Designing a minibinder for a Gp6-like head-tail connector protein

The target is a Gp6-like head-tail connector protein from Moraxellaceae, or possibly one domain of it.

Target sequence: MSISLAEAKQHLRLQEDSGEEDAYIEMLIKTALRAVKDYIDRPFTDDVCKDDEDETKLAPPLRYAALLILGDLYENREAQQTMTLNINITCQNLMNPYRKWGV

The starting binder has 90 residues: NNHNRRKLSEEEIEELAEEAADAVIENSNDPERLKREIREILGVSAKEAEEAANNALFLLNFVRNYTSDEEKIREKLVEFLADLIEVFQQ

Predicted structure:
């Protein structure tokens, strides 16, 4: 269950033929997915986390949350504080239905 | 795929990930010192150490917004750093 490099580049609005940052973006994908996994406190293999129509994919809200975190990581220097605050709230709303609620 | 490259065992990866996680937590307010320590612990390039340090600090701060259980926070950092160590072996 992952985000492809091409999909990440599309979200970041990068040219598909540009390979200059591929290794870095792949690291950011792992960071973003880890952040989502840690927030919901569930393995992505739980049925609730899977797309209803394709068990090999994350449910769309979790996928979107990961893409938002990825965008924040990529753009982090000049808009970090304002964008991070807004994106974190939006990310929480996307992820909360999947969160394992326990203390 | 890379027969000539040496790979760390799962136990070795875990040990390095724990050391790196402790360094992240201990130096969360000193990013330049953290970058040096990550480089020394993981034996990676300065660029790889900078990227790992920046991403680990982001994850630390992100998780701390949603839990105050420091033992759980450390465990999550260890898991993340173990993943990065595997990537750096490629």

The site follows the target's helical stretch from A23 to Y39, with nonpolar residues such as M27 and A35 among charged ones such as K30, R34 and D38. Nearby lie the target's I69 and L73 and a largely looped segment from Q80 to I87. The binder faces this surface mainly with helices 3 and 4.

All structures and binding effects here are computed, so however plausible they seem, they remain unmeasured predictions. Each mutant is made from the best design so far, called the reference, and compared with it.

1. On binder helix 4, F80 rests against the target's T31 and R34, and L84 against its M27. What happens with F80Y and L84I together? Result: The modelled interaction gets much stronger, and this mutant becomes the reference. Y80 hydrogen-bonds to T31, while I84 stays on M27. On binder helix 3, F58 now reaches the target's L85, and F62 trades the target's I69 for Y39 and I87. The new bond or the adjusted packing may explain the gain, but neither swap can take the credit alone.

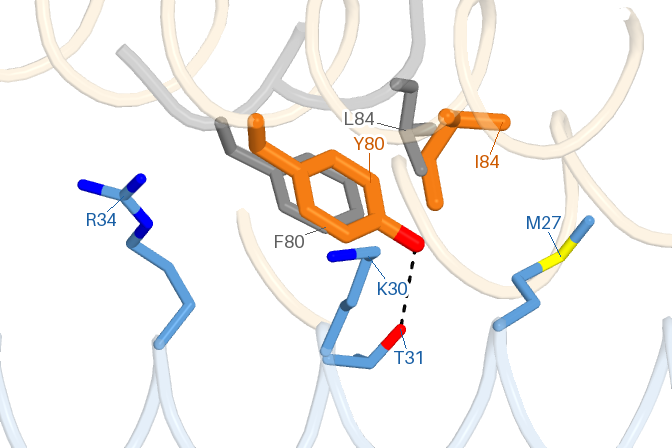
F80Y and L84I near target M27, K30, T31 and R34, with old side chains gray, new ones orange and target residues blue. In every panel, a dashed line is a polar contact in that particular model; the description keeps to bonds found in a majority of the models.

2. Binder L57, on helix 3, lies against the target's Q81. What does the more flexible methionine of L57M do? Result: The modelled interaction is essentially unchanged, so the reference stays. M57 only grazes Q81, suggesting that this contact contributes little.

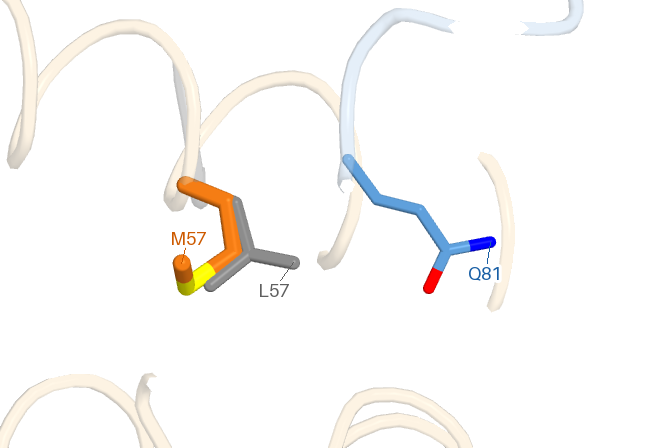
L57M beside target Q81.

3. On binder helix 4, K76 forms a salt bridge with the target's D38, and V87 touches its K30. How does the pair K76F and V87E fare? Result: The modelled interaction gets much weaker, and both swaps are dropped. The mutant has no reliable placement on the target, so its contacts cannot be read. Phenylalanine cannot pair with the charge of D38, which is a plausible cause, but V87E may share the blame.

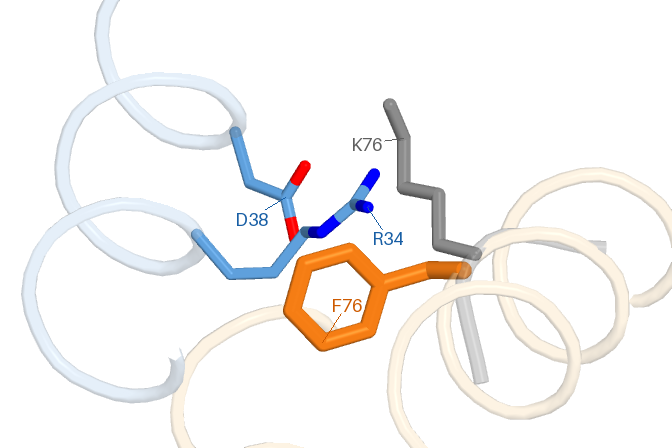
K76F near target R34 and D38, with the mutant laid onto the reference's pose.

4. Binder Y66, on helix 3, leans on the target's Y39. What comes of enlarging the ring with Y66W? Result: The modelled interaction holds about steady, and tyrosine stays. W66 keeps Y39 and also reaches the target's I87 and Q92. Touching more of the surface brings no evident benefit here.

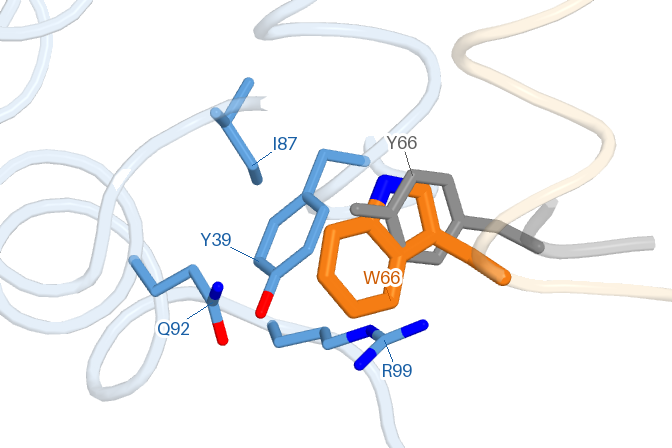
Y66W with target Y39, I87, Q92 and R99.

5. Binder L59, on helix 3, nestles against the target's R34 and A35. What if L59K puts a lysine there? Result: The swap is rejected, as the modelled interaction gets far weaker. No dependable bound arrangement emerges. The likely trouble is a positive charge in a partly buried spot beside the positive R34.

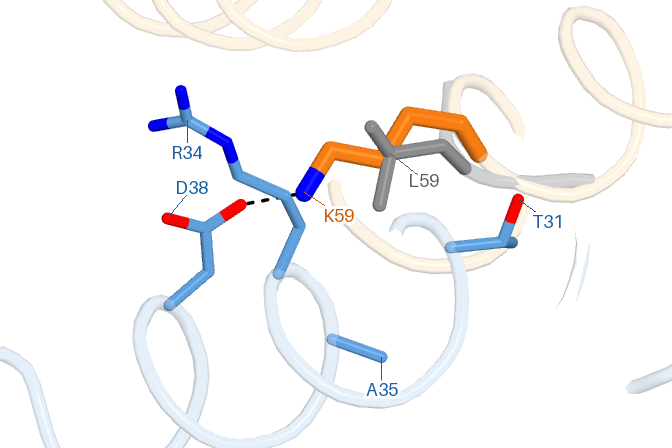
L59K near target T31, R34, A35 and D38.

6. On binder helix 3, N54 just brushes the target's R77, Q80 and Q81, while L57 rests on Q81. How do two aromatic swaps, N54F and L57Y, turn out? Result: The modelled interaction gets weaker, and neither is kept. F54 settles against the target's L73, R77 and Q80, but Y57 finds no lasting partner. The rings may suit this largely polar patch poorly, though the contacts do not reveal which swap is responsible.

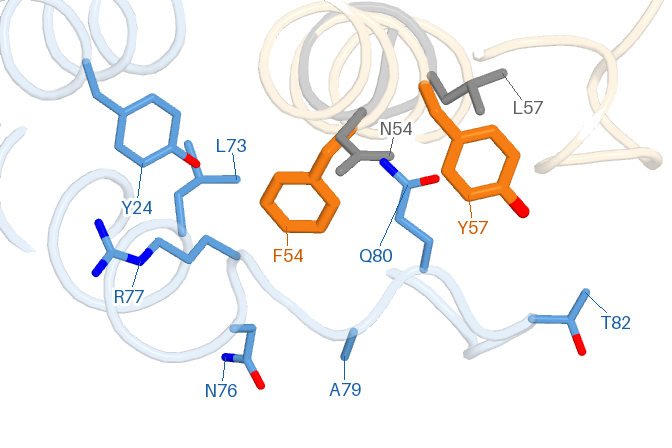
N54F and L57Y near target Y24, L73, R77 and Q80.

7. Binder F62, on helix 3, contacts the target's A35, Y39 and I87, and binder D83, on helix 4, makes a salt bridge with its R34. What follows from F62W with D83Y? Result: The modelled interaction gets much weaker, leaving the reference in place. W62 hydrogen-bonds to the backbone of A35 and packs against the target's A35, Y39, I69, M83 and M95. Y83 lies against the target's K30, with no bridge to R34. Losing that charge pair may outweigh the added packing, but this mutant cannot separate the swaps.

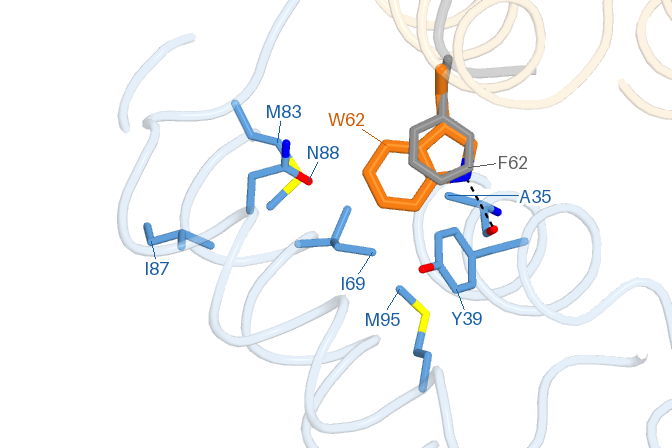
F62W among target A35, Y39, I69, M83, I87 and M95.

8. Binder E32, on helix 2, has no persistent contact with the target. Does shortening it through E32D matter? Result: There is little change in the modelled interaction, and the swap is not retained. D32 also stays out of steady contact and carries the same charge, which probably explains the indifference.

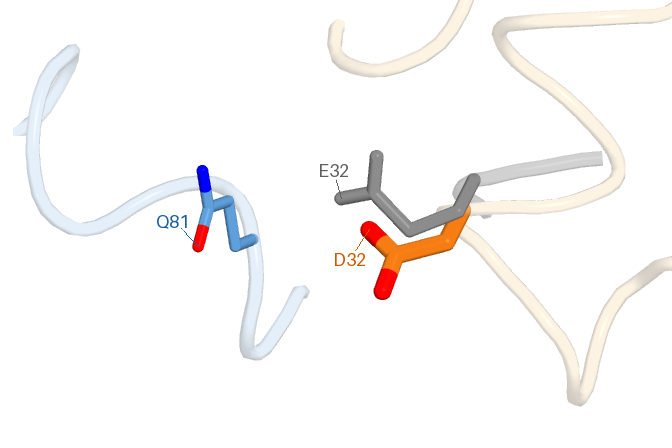
E32D with target Q81.

9. Binder Y66 still sits against the target's Y39. What happens when Y66L replaces its ring with a smaller, branched side chain? Result: The modelled interaction gets stronger, making this the new reference. L66 packs against both D38 and Y39 of the target. Since tryptophan reached farther without helping, a compact fit seems to count for more here than size.

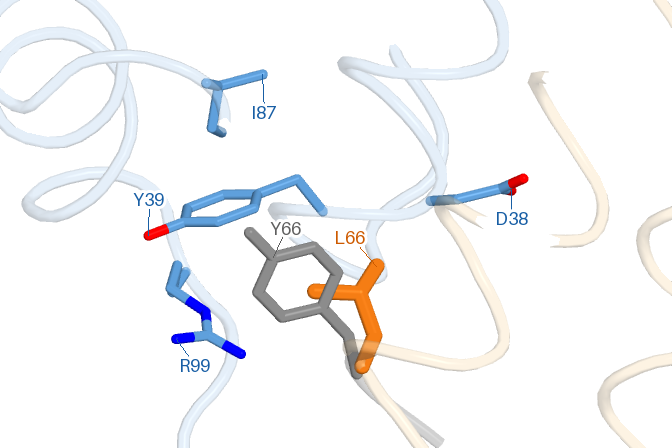
Y66L with target D38, Y39, I87 and R99.

10. Binder D83 pairs with the target's R34. What does D83Y do without an accompanying swap? Result: Alone, it makes the modelled interaction much weaker, and aspartate stays. Y83 again lies on the target's K30, and the binder shifts. Binder L57 loses the target's Q81, and binder K76 loses a salt bridge to the target's D41. The D83 bridge therefore appears to anchor the arrangement, and its loss could be enough to explain mutant 7.

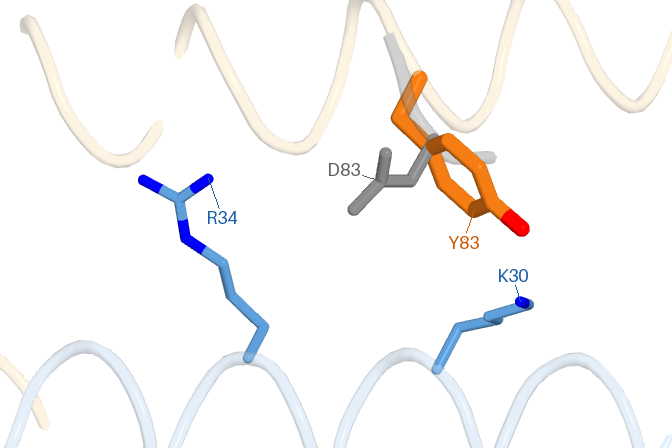
D83Y beside target K30 and R34.

11. Binder N55, on helix 3, touches the target's M27 and T31 and hydrogen-bonds to T31. What is the effect of N55L, similar in size but nonpolar? Result: The modelled interaction gets stronger, and the swap joins the reference. L55 gives up the hydrogen bond but keeps both neighbours and adds the target's L28, L73 and Q80. Binder D83 and V87 also gain contact with the target's K30 and M27, respectively. The pocket is largely hydrophobic, so filling it is probably worth more than the bond.

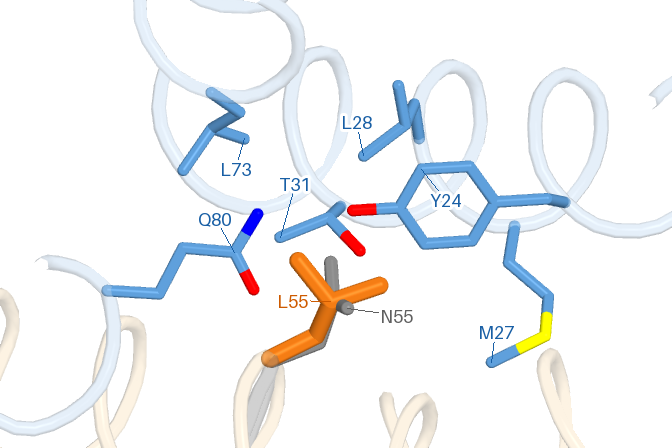
N55L among target Y24, M27, L28, T31, L73 and Q80.

12. Binder L55 now contacts the target's M27, L28, T31, L73 and Q80. How does L55Q, with an amide on a longer arm than asparagine's, compare? Result: Leucine stays, because the modelled interaction gets weaker. Q55 restores a hydrogen bond to T31 but loses L73 and Q80, and binder V87 slips off M27. Again, a polar bond seems a poor exchange for nonpolar packing in this pocket.

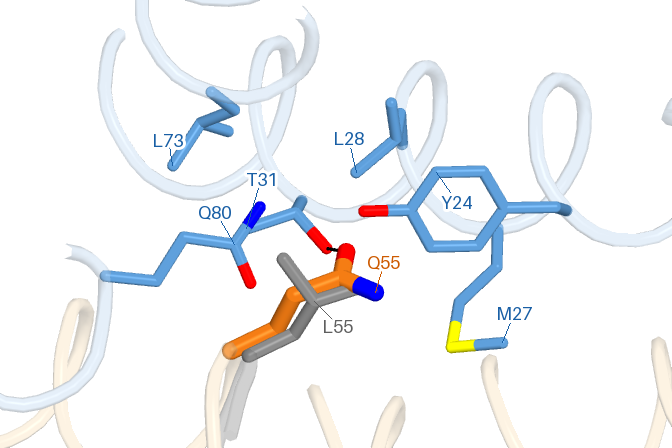
L55Q with target M27, L28, T31, L73 and Q80.

13. Binder L55 occupies that same pocket, while binder F62 touches the target's A35, Y39, L85 and I87. What happens when L55Y and F62W enlarge both? Result: The modelled interaction gets weaker, and the pair is set aside. Y55 hydrogen-bonds to the target's Y24 and keeps the pocket contacts except Q80. W62 bonds to the backbone of A35 and exchanges the target's L85 for M95, while binder L66 loses the target's D38. The larger rings may disturb the fit, though neither can be blamed individually.

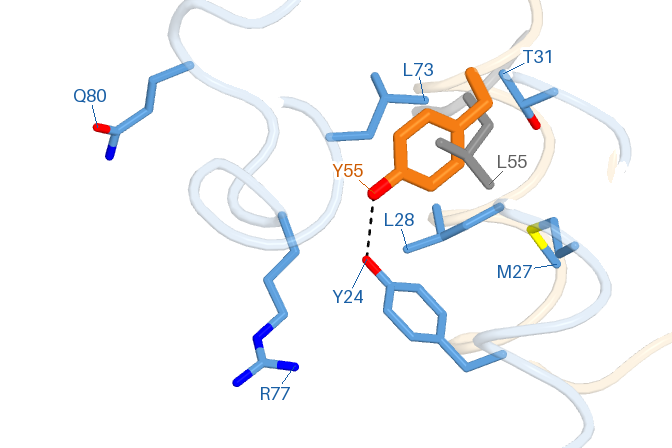
L55Y with target Y24, M27, L28, T31 and L73.

14. Binder Y80 hydrogen-bonds to the target's T31 and packs against T31 and R34. What does Y80I, with neither ring nor hydroxyl, change? Result: The modelled interaction stays about level, and tyrosine is retained. I80 rests on the target's K30 and T31, and binder E79 gains packing on R34, while binder K72 loses its bridge to the target's D41. The hydrogen bond thus looks dispensable, a reason not to credit it with the whole gain of mutant 1.

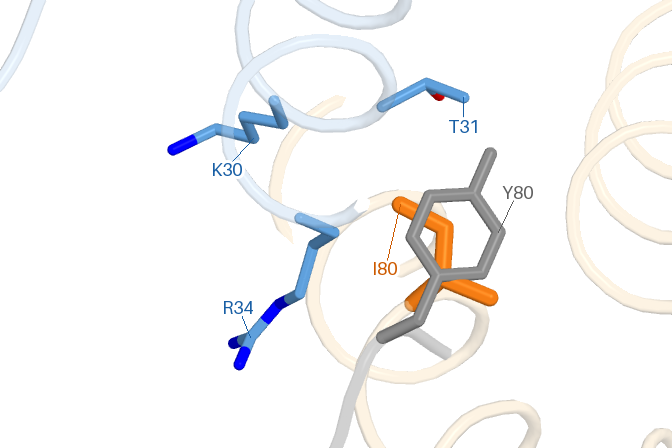
Y80I beside target K30, T31 and R34.

15. Binder N54 skims the target's Q80 and Q81, and binder L59 rests on its R34 and A35. Where do N54Q and L59V lead? Result: The modelled interaction is much the same, so the reference stands. The binder shifts, and Q54 hydrogen-bonds to the target's Y24 and to the backbone of its L73 and N76. V59 only grazes the target's T31, and binder L55 loses T31 and Q80. New polar bonds may be offsetting lost packing.

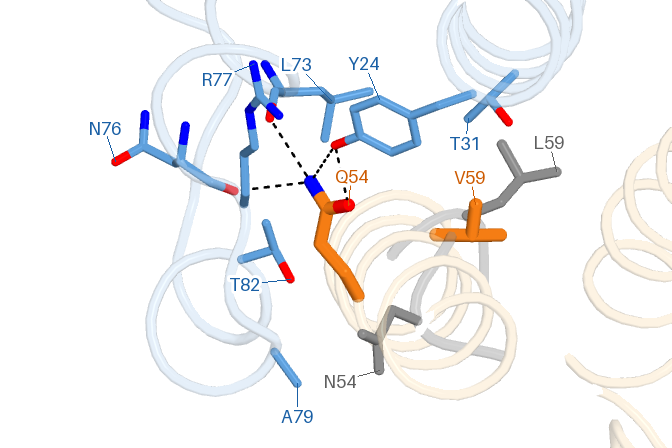
N54Q and L59V near target Y24, T31, L73, N76, R77 and T82.

16. Binder L55 sits among the target's M27, L28, T31, L73 and Q80. How does the long, charged arginine of L55R do there? Result: The modelled interaction gets weaker, and the swap is discarded. R55 keeps only M27 and L28, and binder V87 loses M27. Like the amides, a charged group appears to fill this pocket less well than leucine.

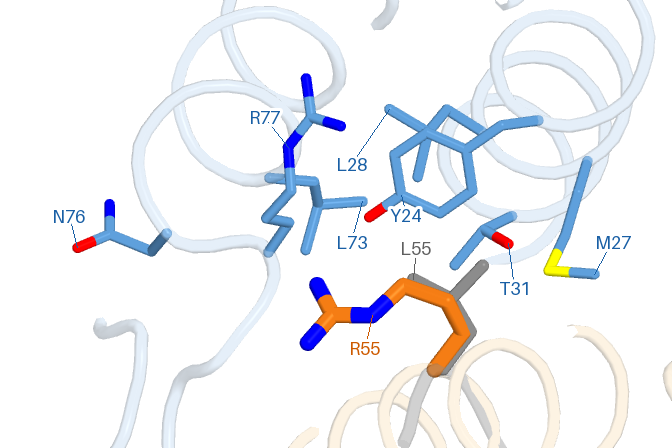
L55R with target M27, L28, T31, L73 and R77.

17. Binder V87, on helix 4, touches the target's E26, M27 and K30. What does one extra carbon do in V87I? Result: No clear difference appears in the modelled interaction, and valine stays. Binder I87 keeps E26 and M27 but loses K30. This edge position seems to accept either branched side chain.

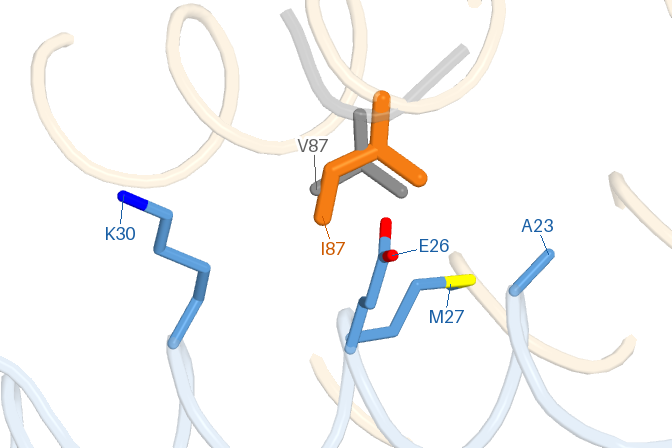
V87I near target A23, E26, M27 and K30.

The best design overall is mutant 11, carrying F80Y, L84I, Y66L and N55L. Its modelled interaction is much stronger than the starting binder's, and its interface is predicted with confidence.

Final sequence: NNHNRRKLSEEEIEELAEEAADAVIENSNDPERLKREIREILGVSAKEAEEAANLALFLLNFVRNLTSDEEKIREKLVEYLADIIEVFQQ

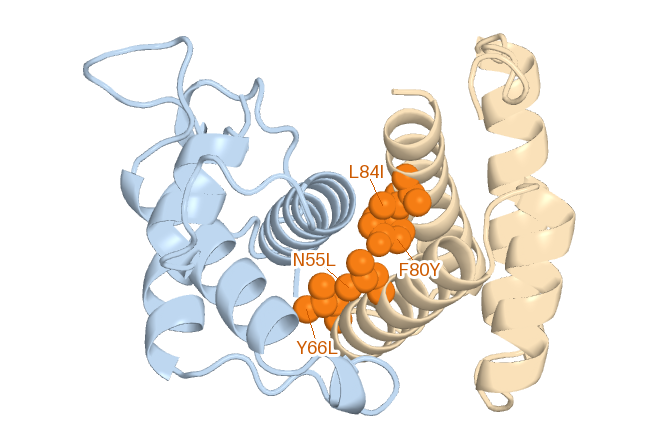
The final complex, with the target pale blue, the binder pale orange and the side chains that differ from the start as orange spheres.

For this target, the predictions favor a snug nonpolar core on binder helix 3. Leucine is the preferred residue among those tried at binder position 55, facing the target's M27, L28, T31 and L73, and at position 66, against its D38 and Y39. Binder F58, L59 and F62 provide the packing between them. On helix 4, Y80 and I84 are favored as a pair over the target's T31 and M27, although isoleucine does about as well at position 80.

Beside that core, the predictions favor acidic D83 on the binder opposite the target's R34. Keeping binder K76 opposite the target's D38 is also prudent, though it was never changed alone. They argue against tyrosine at binder position 83, lysine at 59, and amides or arginine at 55. Conservative swaps at binder positions 32, 57 and 87 make little predicted difference, and larger rings at 54, 55, 57, 62 and 66 bring no predicted gain in the mutants tried, even where they add contacts.